Target, a YlxR family protein from a Myxococcales bacterium: MSAPIRTCVGCRQRREQASLLRMRRLGHGVVVPAERRGTGGGAHGRSAYLCPERACLERAIKRGGLSRAFAREGRVSVDGPTLWAALHESIRRRTRHYERSAVAPDLVSGYCQLLAIETAMLASGREA

Starting minibinder: VKKISKKTRAEIDKAMKRTMKAYKKLHAAYRAKDSKKYKKAERKFKKALKKKYKKLKKAGLID

The predicted pose of the binder on its target:
């Protein structure tokens, strides 16, 4: 029953892991979305977590939160707009997977959480 | 950052909430093992999905 709690690398607030975007560092420093199954699965398969808000990404880059999150693995190479677009597409792809497969509603919390994340990301984009 | 109107954002938010509600009803029918309610909820969920994607496409947020 206890949900994992993680700290956003942008705003430093603690939130349930399932409500956050998840990122990992590739071996040459590029930060990408972390998919649950594709993380490789070691204790050193580190993830960093981010609120689904554009401002949190910008803060994490500007204030070094991403660099600190991955400091043990090495330097990070981040283009904010590119990373945001990749995070958004990862959420859309995961959402479409639920919607396209035969409806297996034993995953209702996962789908509803993805919809909430997608909605928050779209609200951030509107701030233009 | 792509800009969308206040009206368009409100329509998307509404479509997302309706989709979530429809999915929760589908889950409830599945848990109840009620095939009649399940089939009805499935049709409503698919309808909500169509509306969601129509709004997203109109807003330029998807192809």
């Amino acid at each position: 029953m206890s949900a994992p709690i993680r700290t956003c690398v942008g705003c430093r607030q603690r939130r349930e892991q399932a409500s956050l975007l998840r990122m990992r560092r590739l071996g040459h420093g590029v930060v990408v979305p972390a998919e649950r199954r594709g993380t490789g699965g070691g204790a050193h398969g580190r993830s960093a977590y981010l609120c689904p808000e554009r401002a949190c990404l910008e803060r994490a880059i500007k204030r070094g939160g991403l660099s600190r999150a991955f400091a043990r693995e090495g330097r990070v190479s981040v283009d904010g707009p590119t990373l945001w677009a990749a995070l958004h597409e990862s959420i859309r792809r995961r959402t479409r997977h639920y919607e396209r497969s035969a409806v297996a509603p034993d995953l209702v919390s996962g789908y509803c959480q993805l919809l909430a994340i997608e909605t928050a990301m779209l609200a951030s984009g509107r701030e233009a | 950052v792509k800009k969308i109107s206040k009206k368009t954002r409100a329509e998307i938010d509404k479509a997302m909430k309706r989709t979530m509600k429809a999915y929760k009803k589908l889950h409830a029918a599945y848990r109840a093992k009620d095939s009649k309610k399940y089939k009805k909820a499935e049709r409503k969920f698919k309808k909500a999905l169509k509306k969601k994607y129509k709004k997203l496409k109109k807003a330029g947020l998807i192809d």

All structures and binding outcomes here are computed, and confirming them would take experiments.

## Candidate 1: I4V, Y53F

Binder I4 rests against target R126, and binder Y53 packs against and hydrogen-bonds to target E99. By the model, the candidate is much less likely to bind than the starting design, which remains the running best. It has no reliable pose. Valine shortens one side chain and phenylalanine lacks the other's hydroxyl, but their effects cannot be separated.

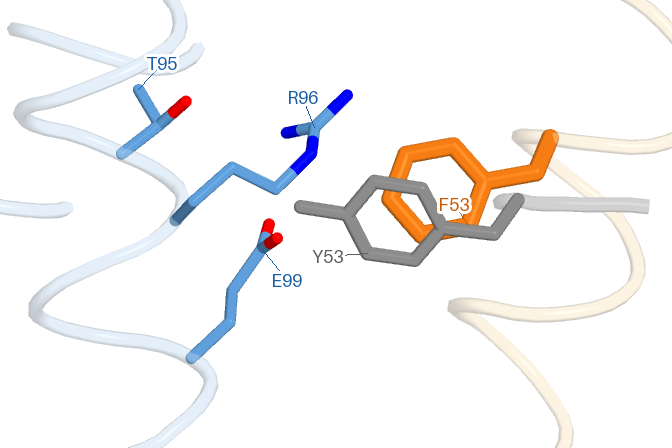
Y53F beside target T95, R96 and E99, with the old side chain gray, the new one orange and target residues blue. Here and below, any dashes link polar atoms that lie close in one sampled model; some don't hold up in repeat predictions, and the text doesn't count them.

## Candidate 2: R9Q, M20F

Binder R9 touches target A123, while M20 lies on target C112 and L115. Predicted binding is less likely, and both mutations are dropped. The placement is uncertain, but a rigid ring may fit this patch less well than flexible methionine.

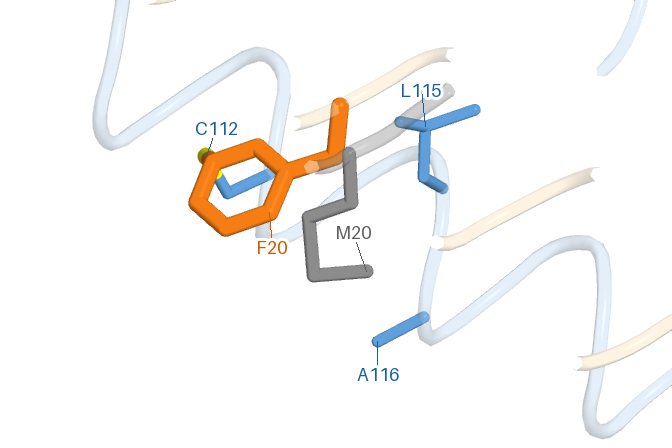
M20F near target C112, L115 and A116.

## Candidate 3: Y23K, H27P

Binder Y23 contacts target V108 and Y111; H27 contacts target P105 and V108 and hydrogen-bonds to the P105 backbone. The model makes this pair much less likely to bind, so it is discarded. No dependable pose emerges. Lysine brings charge to a nonpolar patch, and proline may distort the binder's first helix.

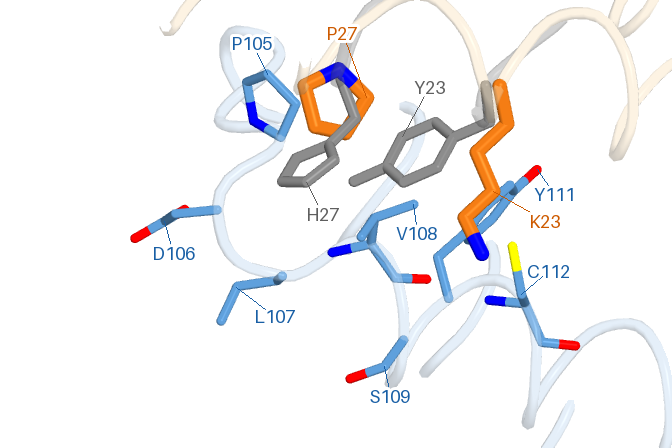
Y23K and H27P overlaid on the earlier pose, near target P105, V108 and Y111.

## Candidate 4: M16E, L56F

Binder M16 packs against target L115 and E118, whereas L56 only grazes target L122. The running best stands, as the candidate is predicted to be far less likely to bind. Its contacts are unresolved, though glutamate would plausibly repel target E118 and cover L115 poorly.

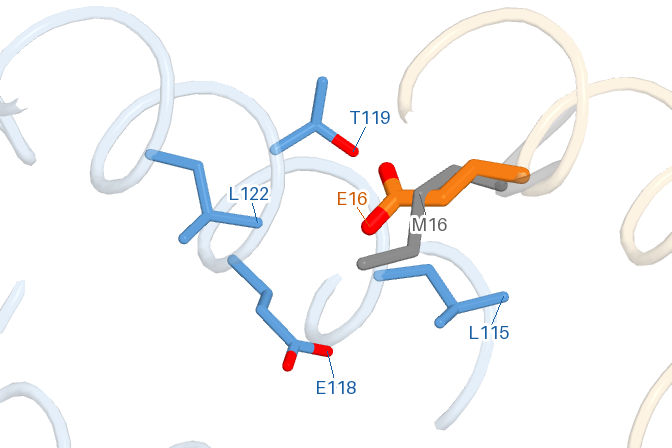
M16E overlaid on the earlier pose, near target L115, E118, T119 and L122.

## Candidate 5: F45Q, L61M

Binder F45 meets target Y111, and L61 meets target L122. Binding becomes less likely in the model, and neither mutation is kept. With no trustworthy pose, lost aromatic packing at position 45 is only a possible explanation.

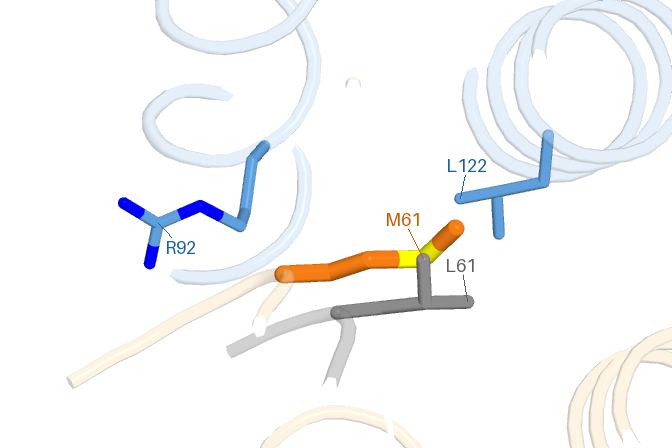
L61M near target R92 and L122.

## Candidate 6: S5Q, L26P

Binder S5 has no consistent target contact, while L26 leans on target V103. This candidate is computed to be less likely to bind and is set aside. Its pose is unclear; proline, lacking a backbone NH, may disrupt the first helix.

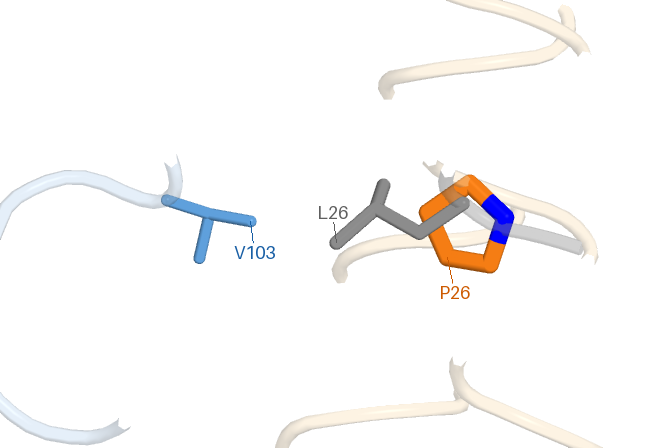
L26P overlaid on the earlier pose, beside target V103.

## Candidate 7: S5N, Y38D

Binder S5 sits free of the target, and Y38 hydrogen-bonds to the backbone of target V103. The model rates binding as less likely, leaving the running best unchanged. The complex is poorly defined, but aspartate is probably too short to replace tyrosine and cannot normally donate a hydrogen bond.

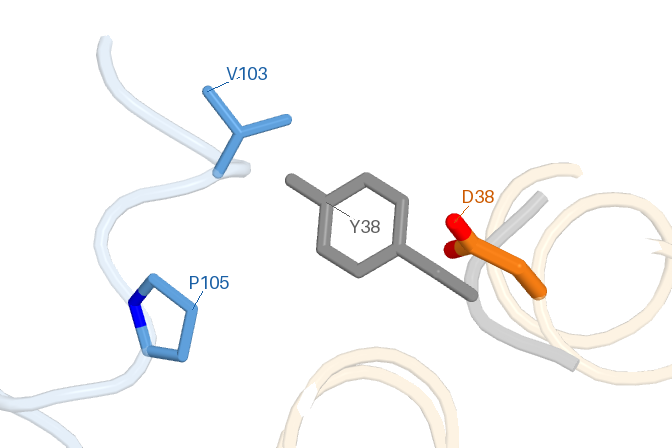
Y38D near target V103 and P105.

## Candidate 8: L26V, I62F

Binder L26 contacts target V103, and I62 contacts target R92. The predicted likelihood of binding is about the same, and the mutations are not adopted. V26 just brushes target A102, while F62 lies against target R96. Both positions appear to tolerate another hydrophobic shape.

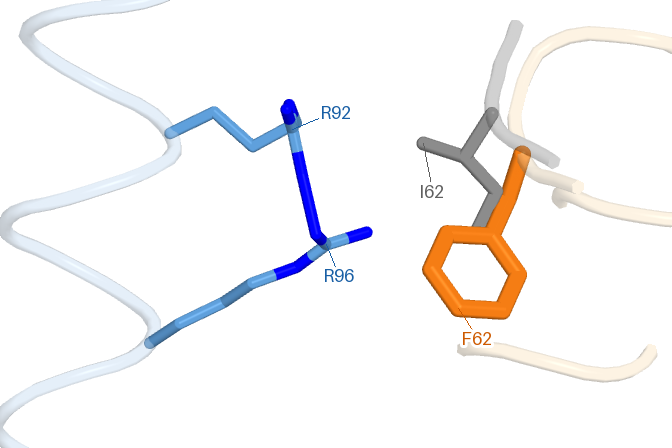
I62F near target R92 and R96.

## Candidate 9: I4W, R9M

Binder I4 and R9 sit against target R126 and A123, respectively. By the model, this candidate is much more likely to bind, and it becomes the running best. W4 still contacts target R126, M9 covers target L122 as well as A123, and binder V1 gains a contact with target R54. Methionine may suit this nonpolar patch while removing a positive charge near R126, although tryptophan could also contribute.

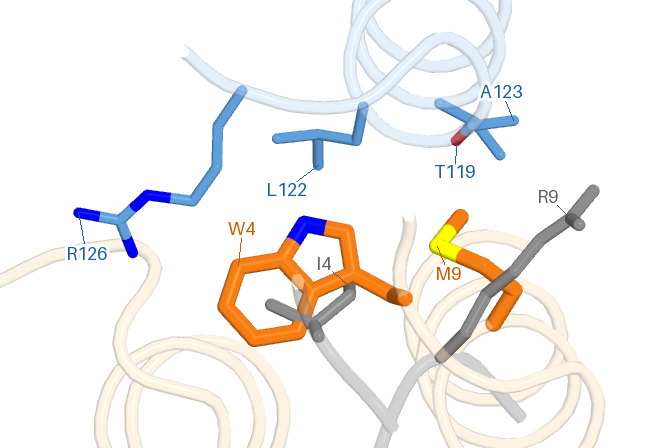
R9M and I4W near target T119, L122, A123 and R126.

## Candidate 10: K52V, L61A

Binder K52 forms a salt bridge with target E99, and L61 packs against target L122. Modelled binding is far less likely, so both residues stay as they were. No firm pose is available. Valine cannot pair with the carboxylate and alanine offers little packing surface, so either loss could matter.

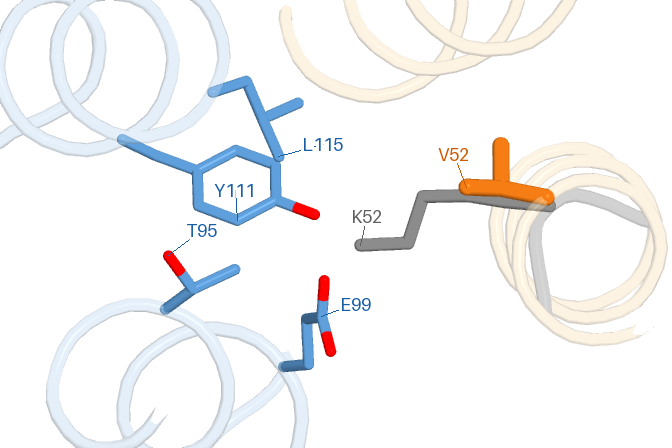
K52V overlaid on the earlier pose, near target T95, E99, Y111 and L115.

## Candidate 11: W4I, L49V

Binder W4 lies on target R126, and L49 on target E99. The candidate is more likely to bind in the model and takes over as the running best. The restored I4 touches target L122 and R126, V49 stays on E99, and binder K24 picks up target V108. Binder V1 leaves target R54, and binder K2 loses a backbone hydrogen bond with R126. Smaller side chains may fit more easily. Tryptophan is evidently dispensable, which suggests that M9 mattered in the earlier gain.

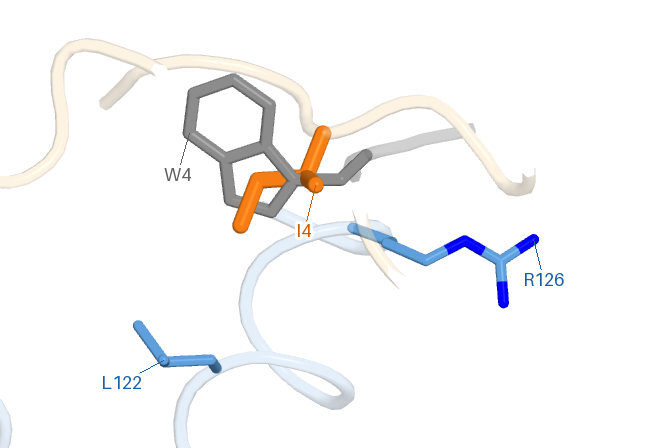
W4I beside target L122 and R126.

## Candidate 12: K6T, Y53N

Binder K6 skims target R126, while Y53 packs against and hydrogen-bonds to target E99. The model finds binding about equally likely, and the running best is retained. T6 still skims R126, and N53 only brushes target R92 and E99. Binder K52 and I62 gain contacts with target L115 and R92, respectively, perhaps compensating. The Y53 hydrogen bond thus seems optional here, and its loss alone may not explain candidate 1.

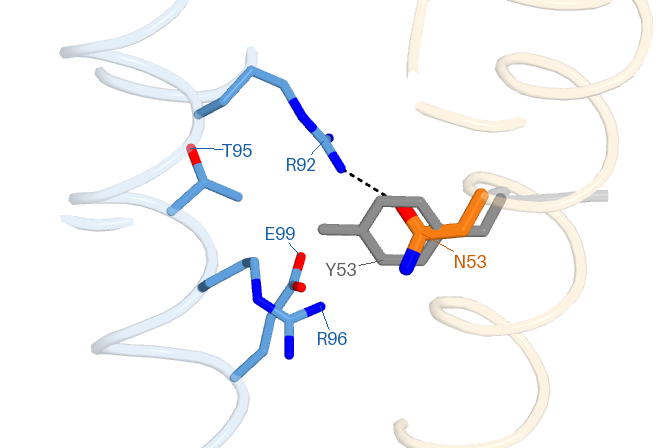
Y53N near target R92, T95, R96 and E99.

## Candidate 13: K24I, H27N

Binder K24 contacts target V108 and C112; H27 touches target P105 and V108 and hydrogen-bonds to the P105 backbone. Predicted binding hardly changes, and the pair is not carried forward. I24 keeps C112, while N27 lies against target V103, P105 and V108 without the hydrogen bond, suggesting that this bond is not essential.

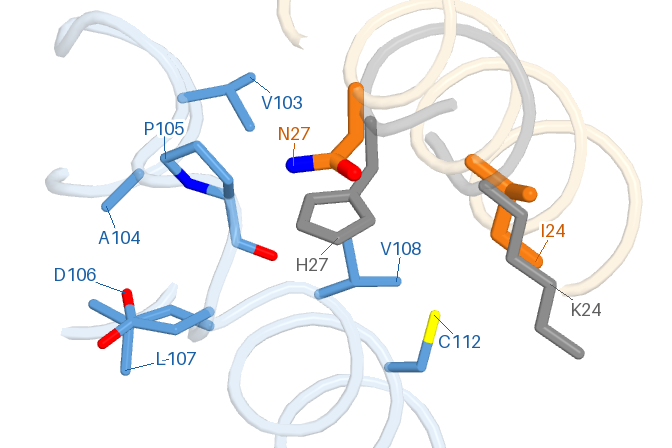
H27N and K24I near target V103, P105, V108 and C112.

## Candidate 14: I12E, K52E

Binder I12 lightly touches target L122, and K52 pairs with target E99. The candidate is computed to be much less likely to bind and is dropped. Its pose is uncertain. E52 would turn attraction to E99 into repulsion, consistent with the K52V candidate, but E12 also brings charge beside a leucine.

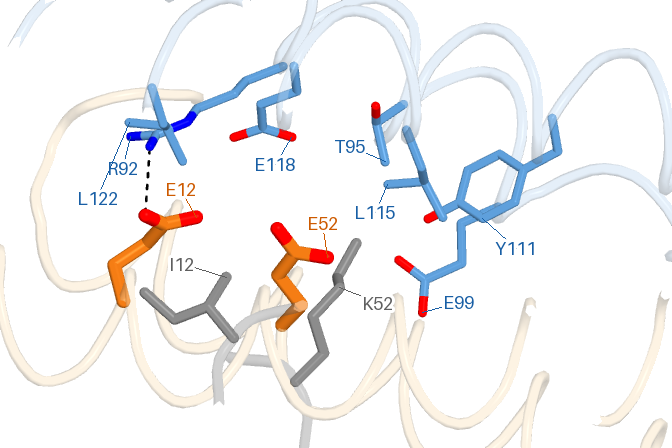
K52E and I12E near target E99, L115, E118 and L122.

## Candidate 15: T8G, Y23F, H27N, L61V

Binder T8 has no lasting contact, Y23 rests on target P105, V108 and Y111, and H27 retains its P105 hydrogen bond and V108 contact. Binder L61 touches target L122 and makes a backbone hydrogen bond to target R92. Together the mutations make binding more likely by the model, giving a new running best. G8 remains free, F23 keeps Y111, N27 grazes target V103 and A104, and V61 keeps L122. Both hydrogen bonds disappear, as does binder K24's contact with V108, so the contacts do not explain the gain.

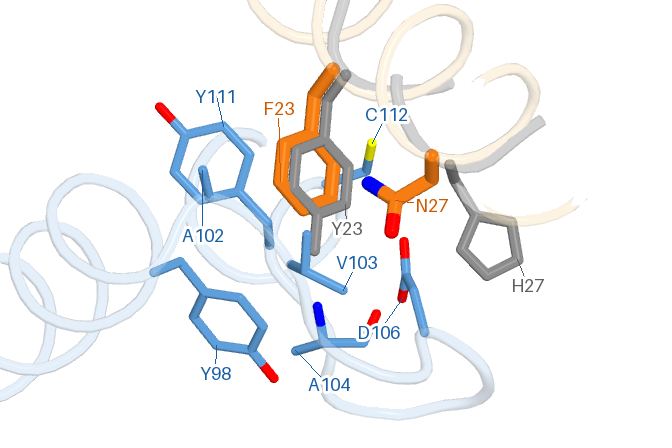
Y23F and H27N near target V103, A104, Y111 and C112.

## Candidate 16: K51R, K57R

Neither binder lysine contacts the target consistently. The candidate is about as likely to bind, by the model, and the running best stays. The arginines also remain clear of the target, though binder I62 gains a contact with target R92. Preserving charge away from the interface probably changes little.

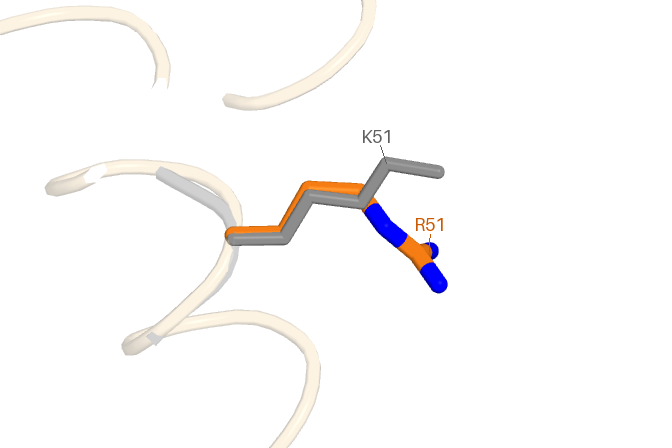
K51R, with no target residue close enough to draw.

## Final design and target preferences

The overall best is candidate 15, which carries T8G, R9M, Y23F, H27N, L49V and L61V. It has a confidently modelled interface and is predicted to be much more likely to bind than the starting design.

Final sequence: VKKISKKGMAEIDKAMKRTMKAFKKLNAAYRAKDSKKYKKAERKFKKAVKKKYKKLKKAGVID

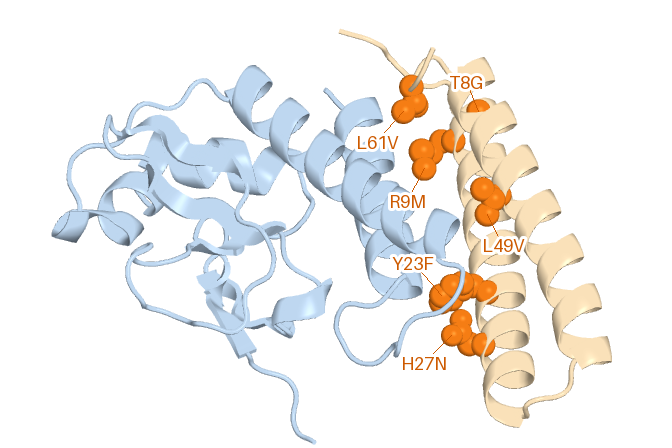
The final complex, with the target pale blue, the binder pale orange and side chains that differ from the start as orange spheres.

The predictions favor hydrophobic coverage of the target helix running from Y111 to R126. Binder F23 and F45 supply aromatic rings against target Y111, and T19, M16 and M20 gather around target L115. Binder M9, I4 and V61 cover target L122, with M9 also reaching T119, A123 and R126. At target E99, the model favors a positive side chain at binder position 52, flanked by V49 and Y53. Binder positions 24, 26, 27, 53 and 62 accept some substitutions.

Although no mutation was tested alone, the predictions argue against acidic residues at binder positions 12, 16, 38 and 52, lysine at 23, glutamine at 45, phenylalanine at 20, alanine at 61, and proline within the first helix.